User: A leucine on a strand of the target sits in the middle of this site. The target is an oxidoreductase from Pseudomonadota, probably involved in sulfite reduction, and the binder is a nanobody.

Target, possibly a single domain: MKIIAASAAPASAETENTLQIANDADLAALAASGALQGVQRIELQFPKFTDGRAYSQALLLRRRYQFAGDIRATGDVLIDQLVHMHRSGFSSAVLAEGVDPTAAERQFARFQGFYQGDVLEPRPHFAREAA

Starting nanobody: QVKLQESGGGLVQPGESLTLSCAVSVRFFSDYEVGWYRQAPGKQREMVASIDGGGDDIYLDSVKGRFTVSRDNTKNTVKLQMNSLKPEDTAIYYCNAKMFYIGVKLSYWGQGTQVTVSS

Predicted complex (target, then binder):
């Protein structure tokens, strides 16, 4: 998952086919209208870090609508959410203002490795080490 | 399927005219604001002209009086008439279609057409 500093976000937006939607948007209506076709990036909004609706939107976009492009988290995006965002189908995140992108990348990499098994050892790393 | 196709670019001399055309394959074309943007080498893409579904148009100050944007909602096309072309108008011209719903913003781009005004 690509992690983007708040200061870097404006530079990437103006040359790609984009769809920005609120976390209460009607995905079924958007899909039925053909609005998802040809879109390179869908931006989903977290008005507060505790709002879970954008996770469900990302899952629907990947599973029901087979959207293969970039799904980007925006708004109140904090370090602790990044693993859940990745598991929900997000492929990039713009951090909230003041969040250190280097710290975010280290934390995400550590948690992702902690919960993953490998091909030869299907148990998660923490299960192997605790034994 | 959303598709924007520009045409009408070319090489011209200063003072000549060109007409650019953008075919916009969208549902509900009249709900889209369609704009022309240009990008010269080494510069950022800038809005040149736009026209909303109701026909209200906006222009970059440096092209006012020389360029005219128009739309045909029956053919799903937008045209840019460029008169009195100058070397500084040399750029790739892109068509952009935007639609705004409550809580939704769509933005689609064409591939661009080259306009070159010889010095």
């Amino acid at each position: 998952m690509k992690i983007i500093a708040a200061s870097a976000a404006p530079a990437s937006a103006e040359t790609e086919n984009t769809l920005q939607i609120a976390n209460d948007a009607d995905l079924a209506a958007l899909a039925a209208s053909g609005a998802l076709q040809g879109v390179q990036r869908i931006e989903l909004q977290f008005p507060k870090f505790t709002d879970g609706r954008a996770y469900s939107q990302a899952l629907l976009l990947r599973r029901r609508y087979q959207f293969a492009g970039d799904i980007r988290a925006t708004g109140d995006v904090l370090i602790d959410q990044l693993v859940h965002m990745h598991r929900s189908g997000f492929s990039s995140a713009v951090l909230a203002e003041g969040v250190d992108p280097t710290a975010a990348e280290r934390q995400f990499a550590r948690f992702q490795g902690f919960y993953q098994g490998d091909v030869l050892e299907p148990r998660p790393h923490f299960a192997r080490e605790a034994a | 399927q959303v598709k924007l196709q520009e045409s009408g670019g070319g090489l011209v001399q200063p003072g000549e005219s060109l007409t650019l055309s953008c075919a916009v394959s969208v549902r509900f074309f009249s709900d889209y604001e369609v704009g022309w943007y240009r990008q010269a080498p080494g510069k950022q893409r800038e809005m040149v002209a736009s026209i909303d579904g109701g026909g209200d148009d906006i222009y970059l100050d440096s092209v006012k009086g020389r360029f005219t944007v128009s739309r045909d909602n029956t053919k799903n096309t937008v045209k840019l008439q460029m008169n009195s072309l100058k070397p500084e108008d040399t750029a790739i011209y892109y068509c952009n279609a935007k639609m705004f719903y409550i809580g939704v913003k769509l933005s689609y781009w064409g591939q661009g057409t080259q306009v070159t005004v010889s010095s």

How do they meet?

Expert: All structures and outcomes here are computed, and none is confirmed by experiment. Numbering is sequential along each chain, not by an antibody scheme.

The nanobody's CDR3 loop runs alongside that strand, with G103, K105 and S107 making backbone hydrogen bonds to target A22, Q20 and T18. Between them, binder V104 rests on target I21 and L30, and binder L106 on the central leucine, L19, and A35. Binder Y108 touches target N17 and hydrogen-bonds to the A35 backbone, while framework R45 and W109 meet the target loop spanning E14 to N17.

User: Categorise the binder mutation L106->I: affinity-enhancing, affinity-reducing, or affinity-neutral.

Expert: Affinity-neutral, as predicted. Leucine lies against target L19 and A35, and isoleucine is similarly large and hydrophobic. The variant cannot be placed reliably, however, so its contacts are uncertain. The starting design stays.

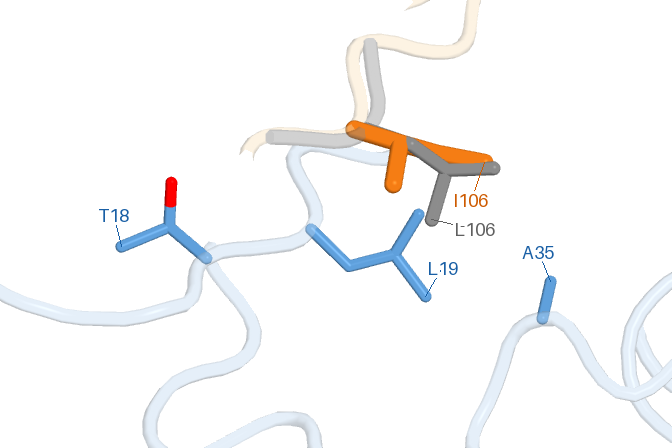
L106->I beside target T18, L19 and A35, with the old side chain gray, the new one orange and target residues blue. Each close-up shows one of several predicted models, with close polar atoms joined by dashes; the text counts only contacts that most of the models share.

User: Say whether S107->T raises binding.

Expert: It does, by a large predicted margin. Both residues make the same backbone hydrogen bond with target T18, so the contacts don't explain the gain. Threonine's branched side chain favors extended strands and may steady the pairing. This becomes the best design so far.

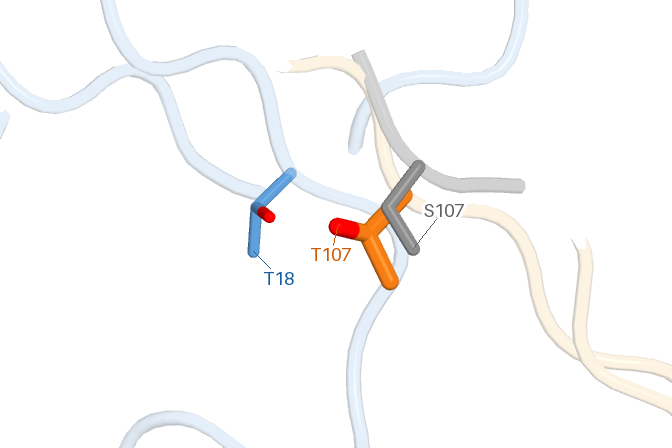
S107->T beside target T18.

User: Does I102->K leave binding intact?

Expert: No, it severely impairs predicted binding. Neither residue at this CDR3 position keeps contact with the target, and binder W109 even gains a hydrogen bond to the target E16 backbone. The added charge might disturb the loop, but the cause is unclear. I102 stays.

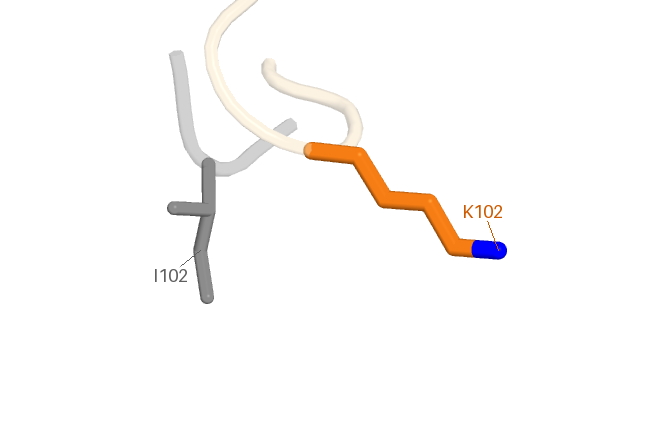
I102->K, with no target residue near enough to draw.

User: How would you categorise L106->F, T107->Q and Y108->T together?

Expert: Strongly affinity-reducing in the prediction. The old residues meet target L19, T18 and N17 respectively, whereas the variant has no dependable placement. With three neighbours changed at once, none can be singled out, and all are dropped.

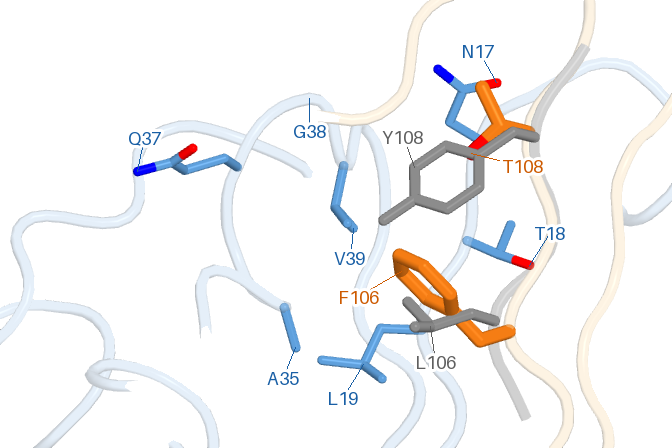
L106->F and Y108->T laid onto the earlier pose, near target N17, T18, L19 and A35.

User: Say whether combining D57->M, Y101->L and I102->P raises binding.

Expert: It does, according to the prediction. Position 57 is in CDR2 and the others are in CDR3, and none holds a target contact before or after. Proline might stiffen the loop just ahead of the pairing segment, but this trial isolates no mutation. All three join T107 in the best design so far.

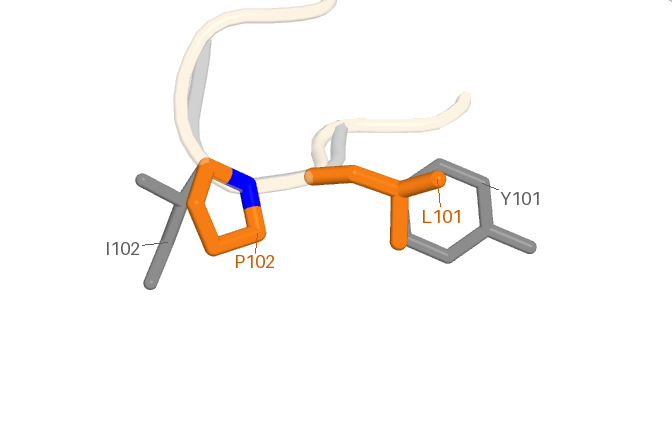
Y101->L and I102->P, with no target residue near enough to draw.

User: Does V104->A leave binding intact?

Expert: Yes, predicted binding is essentially untouched. Alanine still reaches target L30 but loses I21. Meanwhile binder L101 settles against L30 and binder R45 hydrogen-bonds to the target S12 backbone, which may compensate. V104 stays.

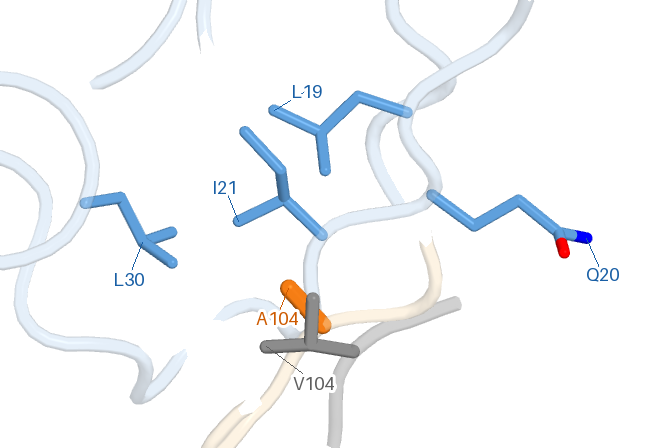
V104->A beside target L19, Q20, I21 and L30.

User: Is Y108->F affinity-enhancing, affinity-reducing, or affinity-neutral?

Expert: It is computed to be affinity-neutral. Either ring lies against target N17, suggesting that tyrosine's hydroxyl adds little here. Y108 is retained.

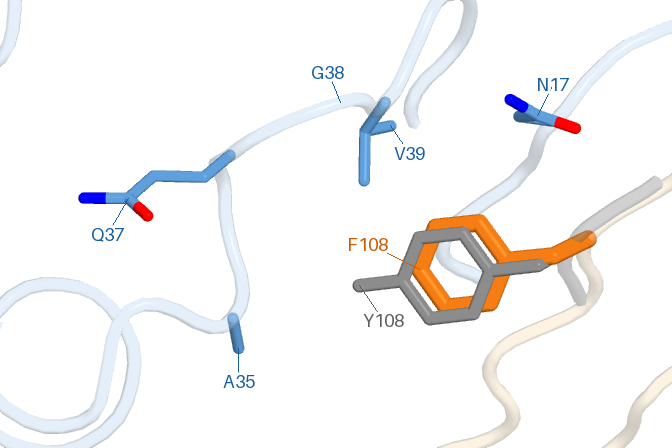
Y108->F beside target N17, A35, Q37, G38 and V39.

User: Say whether K105->R raises binding.

Expert: It doesn't; predicted binding is flat. Both long, positively charged residues lean on target Q20 and pair with its backbone, so they appear to do the same job. K105 stays.

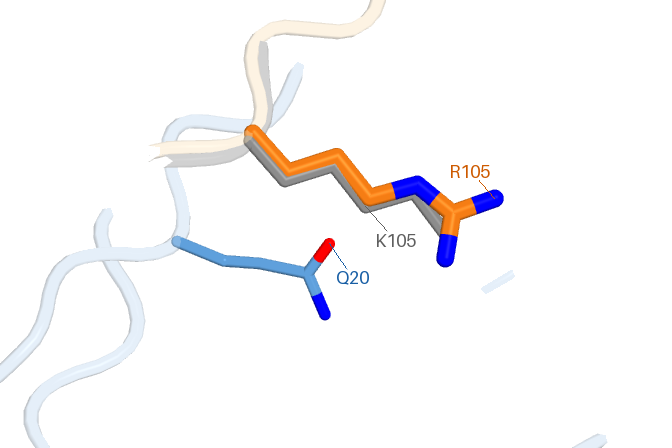
K105->R beside target Q20.

User: Do G103->Y, L106->A and T107->V together leave binding intact?

Expert: No, they impair modelled binding. The backbone bonds to target A22 and T18 survive, but A106 only grazes target T18 and L19. Binder R27 newly touches target S33, and binder Y108 bonds to the target A35 backbone. Thinner packing on L19 is a plausible cause, though this trial alone cannot separate the mutations. None is kept.

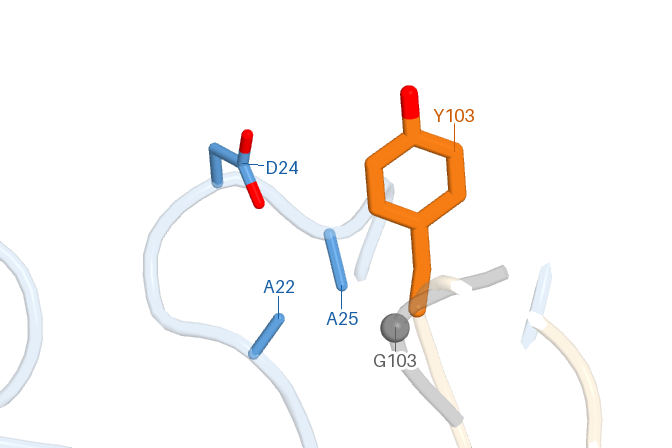
G103->Y beside target A22, D24 and A25.

User: Categorise the combination of G103->Q, L106->Y and Y108->H.

Expert: Sharply affinity-reducing, by prediction. Q103 keeps its bond to target A22, touches A25 and adds hydrogen bonds to the D24 and D26 backbones. Y106 covers target L19 and A35 and bonds to the A35 backbone, H108 adds a hydrogen bond to target N17, and binder V104 reaches L19.

However, binder W109 loses its backbone bond to N17. That loss, or the cost of burying polar groups, may outweigh the new contacts. The set is discarded.

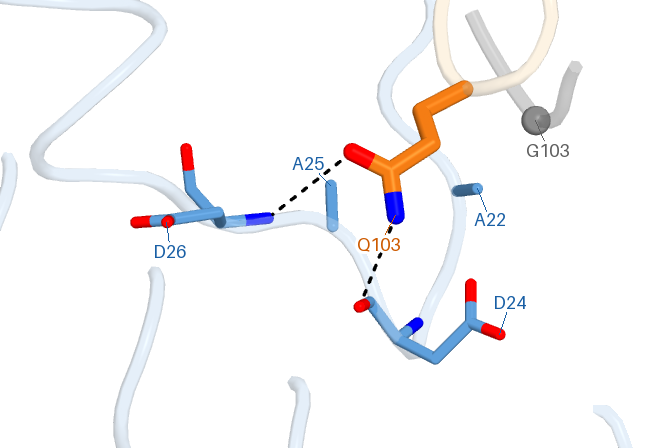
G103->Q beside target A22, D24, A25 and D26.

User: Say whether V104->I with L106->F and Y108->G raises binding.

Expert: It doesn't; it greatly lowers expected binding. I104 keeps target L30 but loses I21, F106 shifts from target L19 to N17, and G108, with no side chain, hardly reaches N17. Binder Q1 picks up target G38. The combined loss of packing along the strand probably matters, and the best design so far is unchanged.

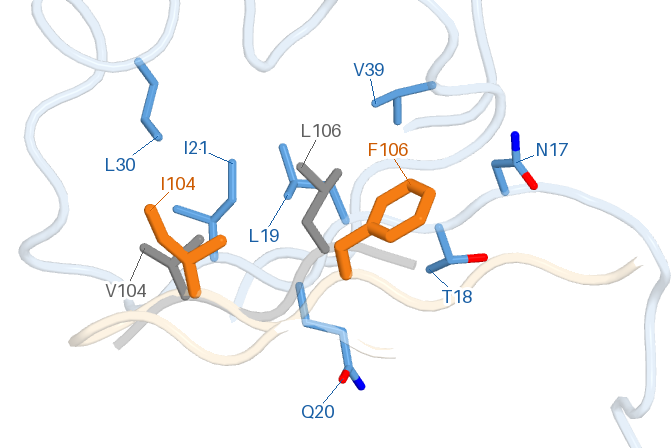
V104->I and L106->F near target N17, L19, I21 and L30.

User: Does L106->P leave binding intact?

Expert: No, predicted binding falls steeply. Leucine's fit against target L19 gives way to an uncertain binding arrangement. Proline lacks a backbone NH and bends strands, so it probably disrupts the pairing on either side. L106 stays.

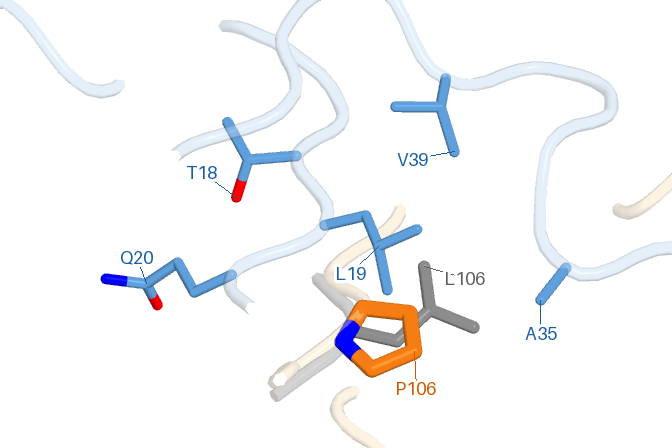
L106->P laid onto the earlier pose, near target T18, L19, Q20 and A35.

User: Which category fits T107->D?

Expert: Affinity-reducing, with a large predicted loss. Threonine pairs with the target T18 backbone, while the aspartate variant finds no convincing position. Aspartate is a poor strand former, and its charge may also be unwelcome near target E14. T107 stays.

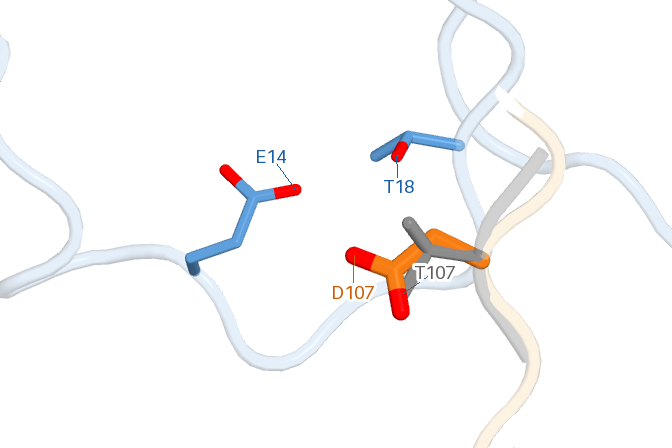
T107->D laid onto the earlier pose, near target E14 and T18.

User: Say whether M99->L raises binding.

Expert: It does, in the prediction. Neither residue at this CDR3 position has a lasting target contact, so any effect is presumably indirect, perhaps through the less flexible leucine supporting the loop. L99 enters the best design so far.

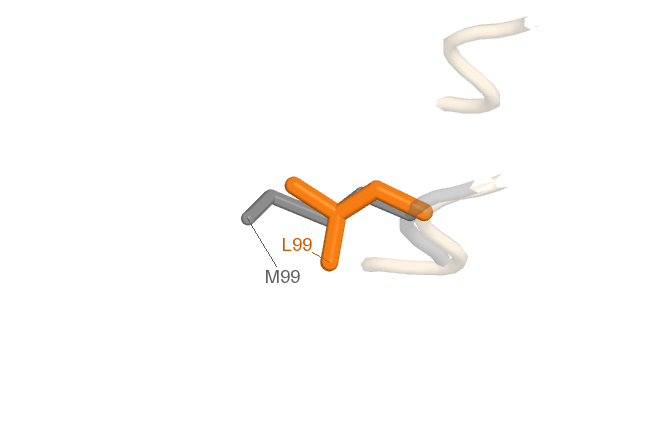
M99->L, with no target residue near enough to draw.

User: Does L106->A alone leave binding intact?

Expert: No, it impairs computed binding. Where leucine sits against target L19, alanine merely brushes T18 and L19, although binder Y108 gains a bond to the target A35 backbone. This supports lost hydrophobic packing as an explanation for the earlier combination containing A106. Leucine is kept.

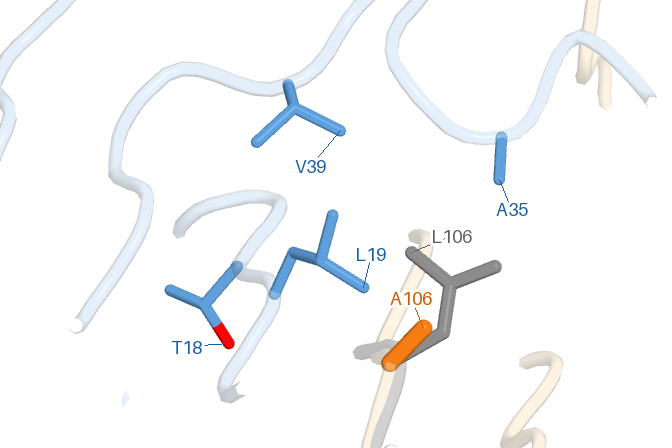
L106->A beside target T18, L19, A35 and V39.

User: Categorise K98->N, G103->S and L106->D together.

Expert: They are predicted to be heavily affinity-reducing. Beforehand, K98 in CDR3 has no regular target partner, G103 pairs with target A22, and L106 covers target L19. Afterwards the complex is too uncertain to read. A charge facing hydrophobic L19 is probably costly, but the other mutations may contribute. None is carried forward.

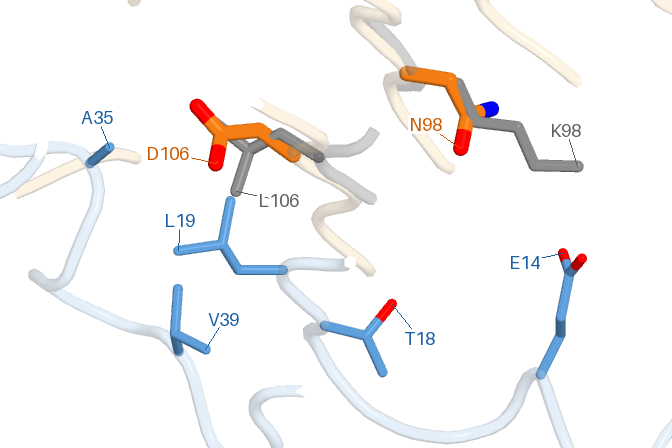
L106->D and K98->N laid onto the earlier pose, near target E14, T18, L19 and A35.

User: Say whether K98->Y with K105->N and T107->Q raises binding.

Expert: It doesn't; modelled binding is much lower. K105 and T107 pair with target Q20 and T18, and K98 holds no consistent contact, but the variant cannot be positioned with confidence. Asparagine and glutamine may support the strand less well, though their effects are not isolated. The set is dropped.

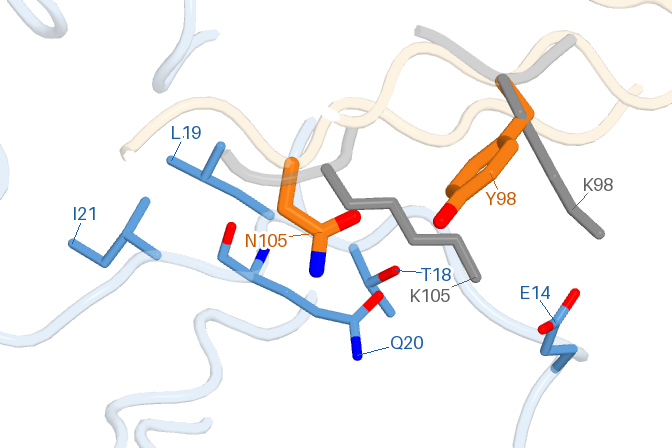
K105->N and K98->Y laid onto the earlier pose, near target E14, T18, Q20 and I21.

User: Which design comes out best overall?

Expert: The one carrying D57->M, M99->L, Y101->L, I102->P and S107->T. Its predicted binding is far better than that of the starting design, with moderate confidence in the interface.

Final nanobody: QVKLQESGGGLVQPGESLTLSCAVSVRFFSDYEVGWYRQAPGKQREMVASIDGGGDMIYLDSVKGRFTVSRDNTKNTVKLQMNSLKPEDTAIYYCNAKLFLPGVKLTYWGQGTQVTVSS

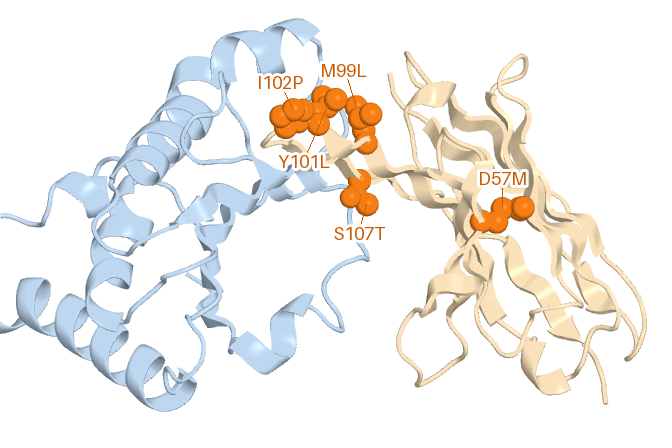
The final complex, with the target pale blue, the binder pale orange and side chains that differ from the start as orange spheres.

User: What does this target want from a binder?

Expert: The predictions favor a CDR3 strand whose positions 103, 105 and 107 pair with the backbone of target A22, Q20 and T18, while framework R45 and W109 hold the adjoining target loop. Threonine is much preferred to serine or aspartate at 107, probably because it suits a strand. Position 106 favors a medium-sized hydrophobic side chain such as leucine against target L19.

There is some latitude elsewhere: valine or alanine at 104 against target L30, lysine or arginine at 105, and tyrosine or phenylalanine at 108 against target N17. Glycine remains at 103, where replacements appear only in combinations. Away from the contacts, the predictions favor L99 and, as a group, M57, L101 and P102.

They argue against alanine or proline at 106, aspartate at 107 and lysine at 102. They also disfavor every tried combination that changes several residues from 103 to 108, even one that adds hydrogen bonds.